# Fitting a nanobody to cathepsin L

A patch of β-strands and loops poses a mixed chemical problem: its backbone and polar groups need hydrogen-bond partners to replace water, while its hydrophobic side chains need snug cover. The patch here belonged to cathepsin L from Geodia barretti, and the binder was a 124-residue nanobody. All structures and binding outcomes were computed rather than measured.

Target sequence: MSGSVAVPTGDEKELQAAVASVGPVAVAVDGRNKAFRYYSSGVYDASRCSSSNIQHAMVVTGYGTFSGKDYWLVKNSWGSHWGMEGYILMSRNQYNQCGIATDASYPTL

Starting nanobody: QVQLVESGGGLVQAGGSLKVSCAASGRTFSIYDMAWFRQAPGKEREFVSGINRGGSTYYADSVKGRFTISRDNTKNTVSLQMDSLKPEDTAVYYCAALELIGPTVFKPPLFEYWGQGTQVTVSS

The predicted pose of the binder on its target:
């Protein structure tokens, strides 16, 4: 092992399994949309972000469902005043939206 | 998909005790993290106590040692025993449910299901 494990590219089921097993998983998303910058609450659902042009690093810490919408609980690095006390709920199981599962990895022992 | 109904609120003297209960109906109760929040007039809703699906309990600093949360998955209830009550505990108490896999997080915007609340009034 090289000290990290990559989740199969775009595979949100394997990302879910990794998060359930090890907790924090490093990811990168397409965070260029203004809706992302001004996110305040709710499940983020951006129909116009790229699943391959990813440039914004974050950490997936959990997942769940809110009002019938599957989400990833994702920690951002922009301080506690952004989003939901520094977190964003990003759409889950919506065709790898914003590339959430494109370049996901976690460390090994 | 789950309905939550609180009961047991009322008027009590400072130093007294009260037990509030939350009955859940609908989907399987055992998959939810459960929490009590409270809201006093003119204030934001605040976390009081929580109990995750595995039975681990959590308390806000202001209620530790005085409040005890428990759950009964066979009766689909969560209860909050409130001892040594103070006037500052006066609020509407809300039961809430969350289905989240990950770190235990008791923030109101994450909770999908809410009861209508039960009033607890502590007189001095």
């Amino acid at each position: 092992m090289s000290g990290s494990v990559a989740v199969p590219t775009g595979d949100e089921k394997e990302l879910q399994a990794a998060v359930a097993s090890v907790g924090p998983v490093a990811v990168a998303v397409d965070g260029r949309n203004k809706a992302f910058r001004y996110y305040s609450s709710g499940v983020y659902d951006a129909s116009r972000c790229s699943s391959s042009n990813i440039q914004h690093a974050m950490v997936v810490t959990g997942y769940g469902t809110f009002s019938g919408k599957d989400y990833w609980l994702v920690k951002n690095s922009w301080g506690s005043h952004w989003g939901m006390e520094g977190y964003i709920l990003m759409s889950r199981n919506q065709y790898n939206q914003c590339g959430i599962a494109t370049d996901a990895s976690y460390p090994t022992l | 998909q789950v309905q939550l109904v609180e009961s047991g609120g009322g008027l009590v003297q400072a130093g007294g005790s009260l037990k509030v209960s939350c009955a859940a109906s609908g989907r399987t109760f055992s998959i939810y993290d459960m929490a009590w929040f409270r809201q006093a007039p003119g204030k934001e809703r605040e976390f009081v106590s929580g109990i995750n699906r595995g039975g681990s309990t959590y308390y806000a600093d202001s209620v530790k040692g005085r409040f005890t949360i428990s759950r009964d998955n066979t009766k689909n209830t969560v209860s909050l025993q409130m001892d040594s009550l103070k006037p500052e505990d006066t609020a509407v108490y809300y039961c809430a449910a969350l289905e989240l896999i990950g770190p235990t997080v008791f923030k109101p915007p994450l909770f999908e299901y809410w009861g209508q609340g039960t009033q607890v009034t502590v007189s001095s």

Numbering runs sequentially along each chain, with no antibody scheme. Each design was compared with its parent, the best design up to that point.

## The binder's CDR3 loop

The first design changed E to M at position 99 and L to G at position 110. The starting binder had no reliable modelled placement, so neither old residue had assignable contacts. Predicted verdict: impaired binder. The placement remained uncertain, leaving no structural explanation, and the parent was kept.

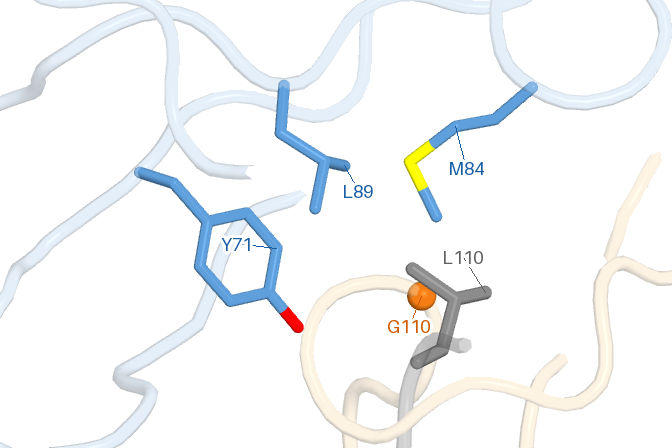
L to G at binder position 110 near target Y71, M84 and L89, with the old side chain gray, the new one orange and target residues blue. The close-ups each come from a single predicted structure, whose polar contacts are dashed; a bond that most other predictions lack is treated as absent in the text.

The next design changed L to P at position 98 and L to Y at position 110, both leucines without known partners. Together, these changes impaired predicted binding. Again no dependable complex emerged to explain why, and both were dropped.

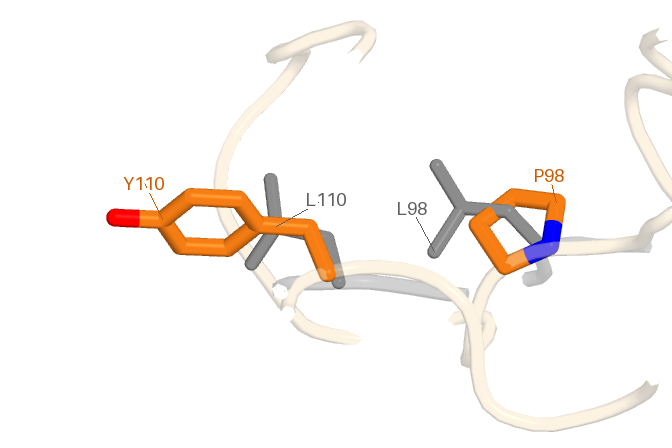
L to P at position 98 and L to Y at position 110, with the old binder laid onto the new pose and no target residue near enough to draw.

I to W at position 101 came with V to I at position 105, and neither old residue had defined contacts. The pair was predicted to enhance affinity and was carried forward. The binder now had a credible placement: its W101 lay against target Y63 and shared a backbone-to-backbone hydrogen bond with it, while its I105 covered target L73 and Y87. The added hydrophobic surface may have helped seat the loop.

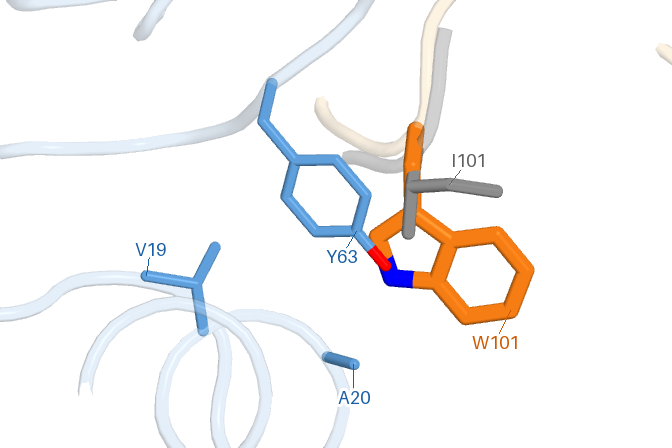
I to W at position 101, with target V19, A20 and Y63.

## Along the target's strand from T61 to T65

The following design changed E to D at position 99 and W to H at position 101. Binder E99 had grazed target G64, T65 and Y71, while W101 had held target Y63. Predicted verdict: improved binder, and the new parent. Both replacements kept essentially the same contacts. A smaller ring evidently sufficed beside Y63, but the contacts did not explain the gain.

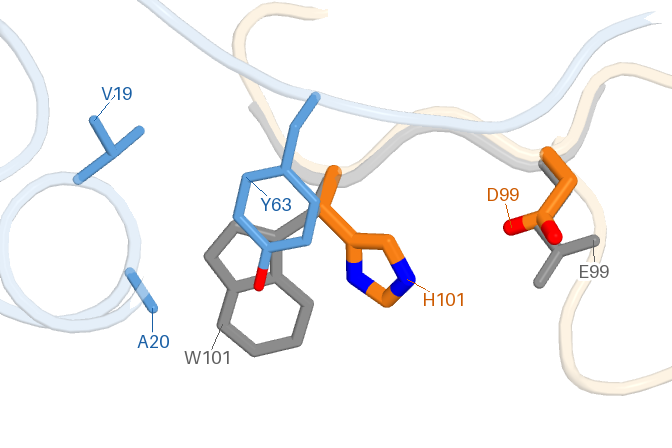
E to D at position 99 and W to H at position 101, with target V19, A20 and Y63.

L to Y at position 100 was paired with P to A at position 109. The leucine had rested on target Y63, Y71 and L73, and the proline on target M84. These changes left predicted binding about the same, so the parent stayed. Binder Y100 kept Y71 and L73 but exchanged Y63 for G62, and A109 only brushed target F66 and M84. Either both changes were tolerated or their effects cancelled.

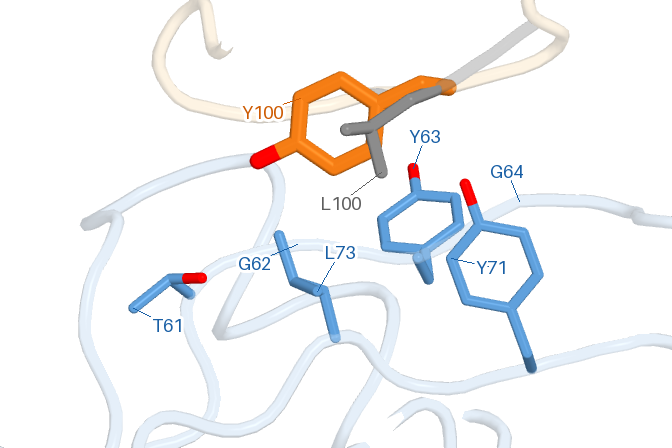
L to Y at position 100, with target T61, G62, Y63, G64, Y71 and L73.

Next came H to M at position 101 and P to Y at position 103. The histidine had engaged target Y63, and the proline had lain against target T61 and L73. The pair was predicted to reduce affinity and was discarded. Binder M101 preserved the Y63 contacts, while Y103 gained a backbone hydrogen bond with T61 but lost L73. Losing the proline's rigidity, or the ring at 101, may have outweighed the new bond.

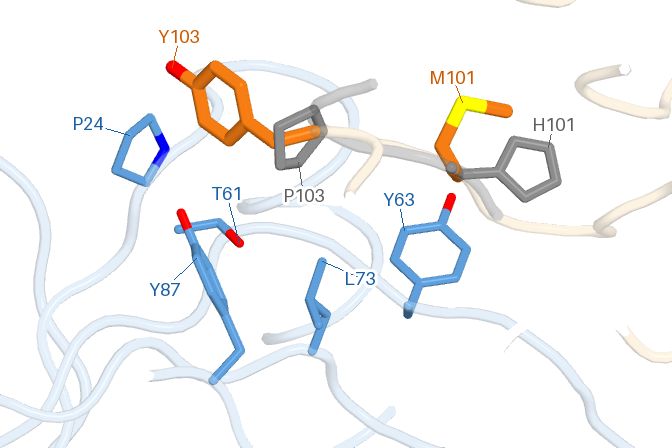
H to M at position 101 and P to Y at position 103, with target P24, T61, Y63, L73 and Y87.

## The flanks and middle of CDR3

Another design changed L to I at position 110 and E to D at position 112. The leucine had touched target M84 and L89, and the glutamate had lain on target F66 with a hydrogen bond to the S67 backbone. Predicted verdict: improved binder, with both changes retained. Binder I110 kept only M84, while D112 held the old contacts and added a hydrogen bond to S67. Elsewhere, binder D99 gained hydrogen bonds with target T65 and Y71, and H101 reached target A20. The shorter acid may have drawn the loop into closer register, though it was not tested alone.

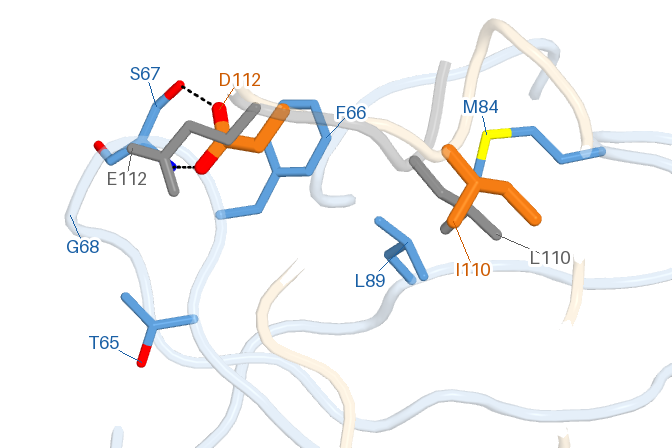
L to I at position 110 and E to D at position 112, with target T65, F66, S67, G68, M84 and L89.

D to L at position 99 was combined with D to G at position 112. These aspartates had hydrogen-bonded to target T65 and Y71, and to target S67, respectively. The changes severely impaired predicted binding and were dropped. The binder no longer had a reliable placement, plausibly because neither replacement offered a side-chain hydrogen-bond acceptor.

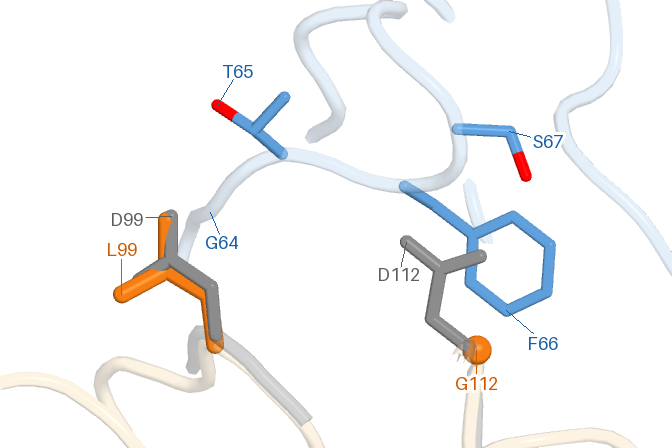
D to L at position 99 and D to G at position 112, laid onto the parent's pose, with target G64, T65, F66 and S67.

T to V at position 104 altered a binder residue with no persistent target contact. The change was predicted to enhance affinity and entered the parent. The valine made no lasting contact either, and binder H101 lost target A20, so the contacts did not account for the gain.

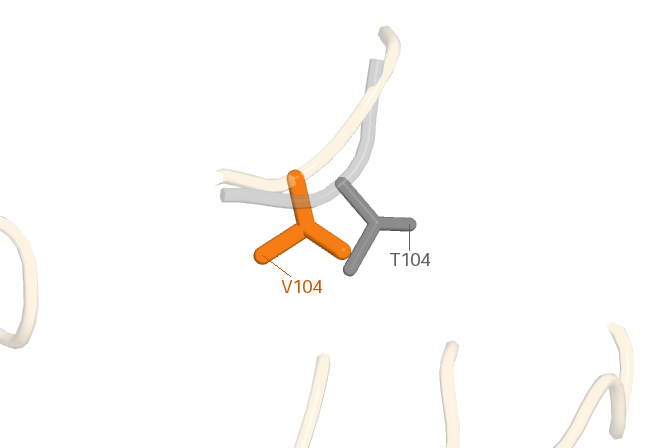
T to V at position 104, with no target residue near enough to draw.

The next design changed L to R at position 98 and D to K at position 99. The leucine had skimmed target F66 and Y71, and the aspartate's backbone had hydrogen-bonded to Y71. Predicted verdict: greatly impaired binder, not retained. No trustworthy placement remained. Long, positively charged side chains may have fitted poorly beside these aromatic rings, but their separate effects were unknown.

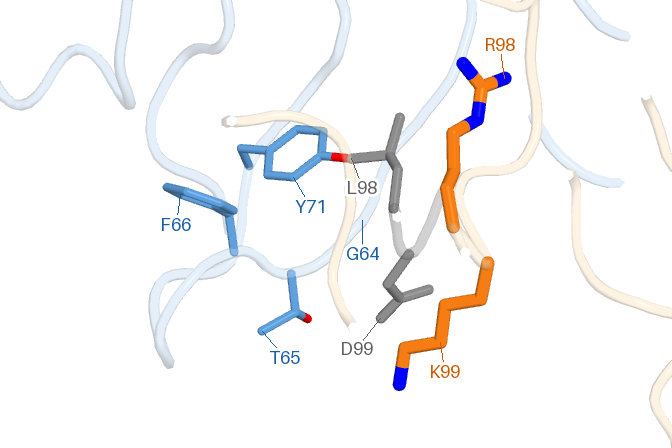
L to R at position 98 and D to K at position 99, with target G64, T65, F66 and Y71.

## Around target F66 and S67

F to H at position 111 replaced a binder ring that only grazed target F66. On its own, this change sharply impaired predicted binding and was rejected. The histidine still grazed F66, but neighbouring contacts shifted: binder D99 lost its hydrogen bond to target Y71, P109 left target M84, and L100 moved from target G62 to Y63. The phenylalanine may therefore have supported the loop's shape.

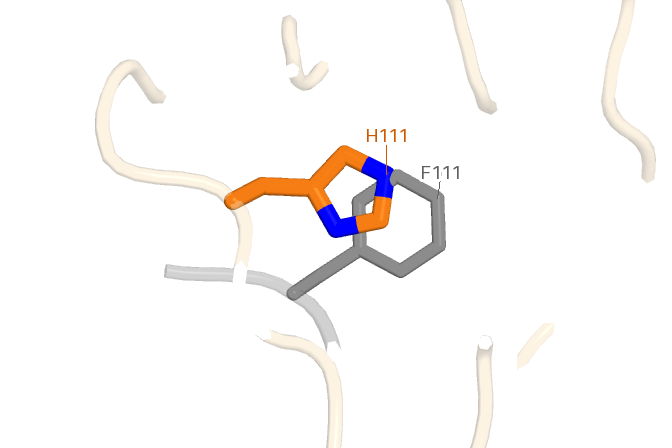
F to H at position 111, with no target residue near enough to draw.

D to N at position 99 came with D to E at position 112. Binder D99 had bonded through its backbone to target Y71, while D112 had touched target F66 and hydrogen-bonded to S67. The pair was predicted to reduce affinity, so the parent stood. N99 lost the Y71 bond, and E112 kept F66 but bonded only to the backbone of S67. Even these conservative changes disturbed the hydrogen bonds, suggesting that charge at 99, length at 112, or both mattered.

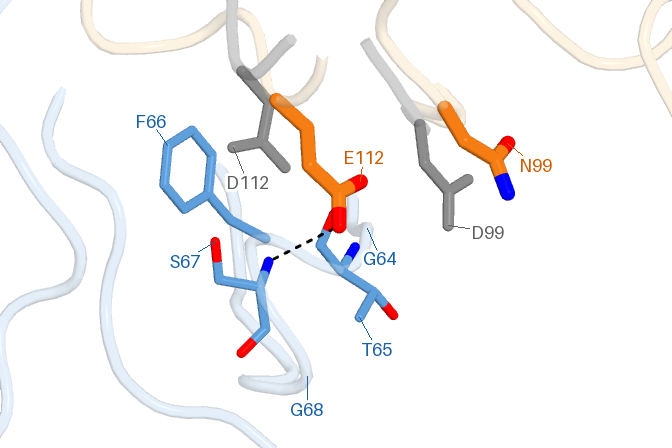
D to N at position 99 and D to E at position 112, with target G64, T65, F66, S67 and G68.

G to A at position 102 was paired with Y to D at position 113. The glycine had lightly touched target T61 and G62, and the tyrosine target S67 and G68. Predicted verdict: greatly impaired binder, and both changes were discarded. The placement became uncertain. A methyl group may have strained the loop at 102, or losing the ring at 113 may have loosened its base.

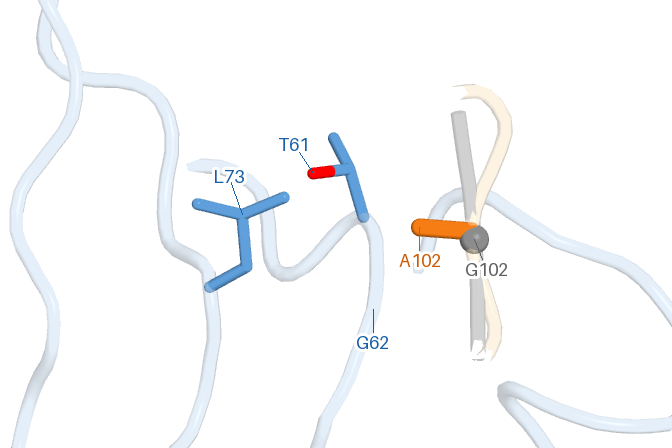
G to A at position 102, with target T61, G62 and L73.

A further design changed F to L at position 111 and D to M at position 112. The phenylalanine had brushed target F66, and the aspartate had touched F66 and bonded to S67. These changes strongly impaired predicted binding and were not kept. Binder L111 made firmer contact with target F66 and L89, but M112 lost the S67 bonds. Extra hydrophobic contact apparently could not make up for the missing ring and acid.

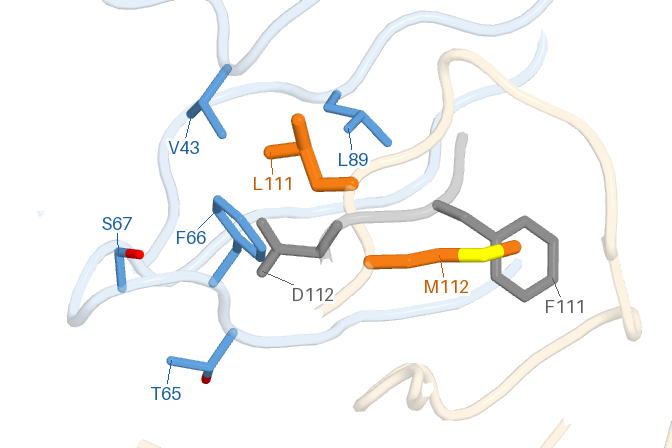
F to L at position 111 and D to M at position 112, with target V43, T65, F66, S67 and L89.

F to M at position 111 and D to S at position 112 replaced the same binder residues beside target F66 and S67. This pair was predicted to reduce affinity greatly and was set aside. M111 only skimmed F66, S112 bonded to the target T65 backbone instead of S67, and binder D99 lost its bond to target Y71. Serine's hydroxyl seemed unable to reproduce the aspartate's grip, though removing F111 could also have explained the loss.

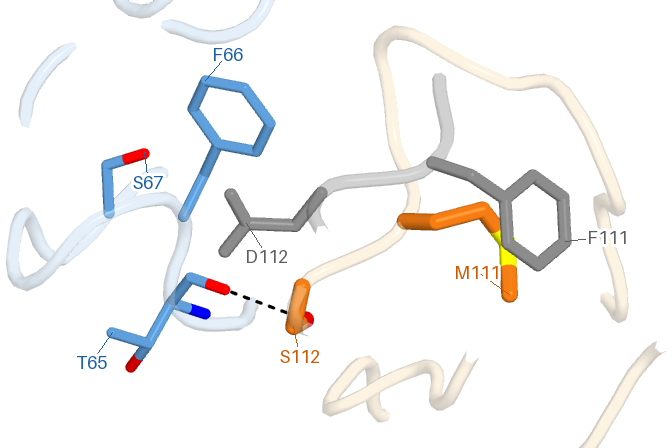
F to M at position 111 and D to S at position 112, with target T65, F66 and S67.

## Around target M84 and T61

D to N at position 33, in CDR1, accompanied I to F at position 110. The aspartate had no stable target contact, and the isoleucine had touched target M84. Predicted verdict: improved binder, which became the parent. Binder N33 still had no steady partner, whereas F110 spread across target L73, M84, E85 and Y87, and P109 left M84. The broad ring probably covered this largely hydrophobic patch better, although a contribution from N33 could not be excluded.

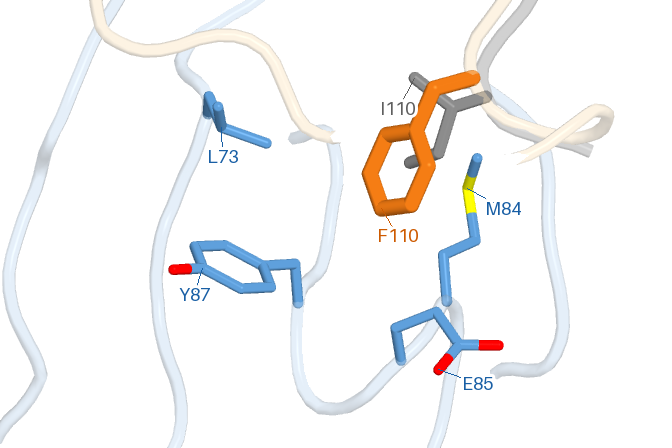
I to F at position 110, with target L73, M84, E85 and Y87.

G to D at position 102 altered the binder glycine that skimmed target T61 and G62. This change greatly impaired predicted binding and was dropped. The aspartate only brushed target T61, G62 and Y63, even as binder D99 gained hydrogen bonds to target T65. Together with the alanine design, this suggested that position 102 needed glycine's small size or backbone freedom.

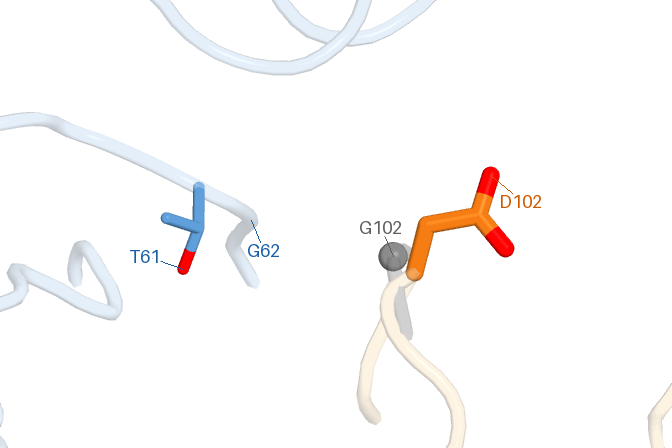
G to D at position 102, with target T61 and G62.

## The resulting interface

The best design was the one that introduced N33 and F110, and it also carried D99, H101, V104, I105 and D112. It was predicted to bind far better than the start, with a confidently modelled interface.

Final nanobody: QVQLVESGGGLVQAGGSLKVSCAASGRTFSIYNMAWFRQAPGKEREFVSGINRGGSTYYADSVKGRFTISRDNTKNTVSLQMDSLKPEDTAVYYCAALDLHGPVIFKPPFFDYWGQGTQVTVSS

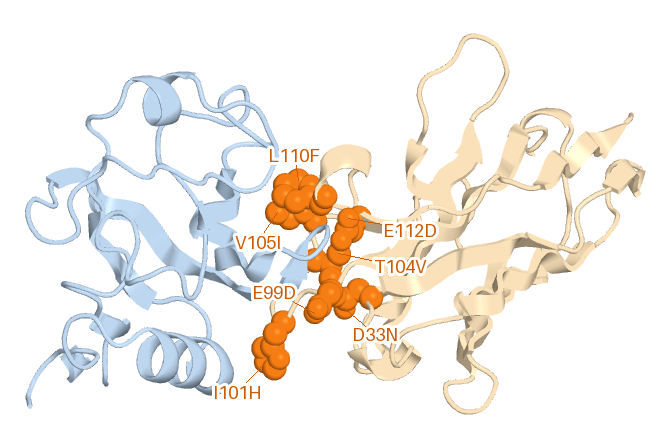
The final complex, with the target pale blue, the binder pale orange and side chains that differ from the start as orange spheres.

The predictions favored a CDR3 that paired with the target's strand, through backbone hydrogen bonds from binder D99 to target T65 and Y71 and from binder H101 to target Y63, with H101 also touching target A20. They favored hydrophobic cover alongside: binder L100 on target G62, Y63, Y71 and L73, binder I105 on target Y87, and the ring of binder F110 over target L73, M84, E85 and Y87. Binder K107 also lay against target E85, but was never varied.

Short acids were preferred at binder positions 99 and 112, the latter resting on target F66 and hydrogen-bonding to S67, although this evidence came from paired changes. The predictions argued against longer or uncharged replacements for those acids, positive charges at 98 and 99 together, a side chain at 102, and the loss of phenylalanine at 111. Binder G102 and F111 hardly touched the target, yet changing either alone carried a large predicted cost.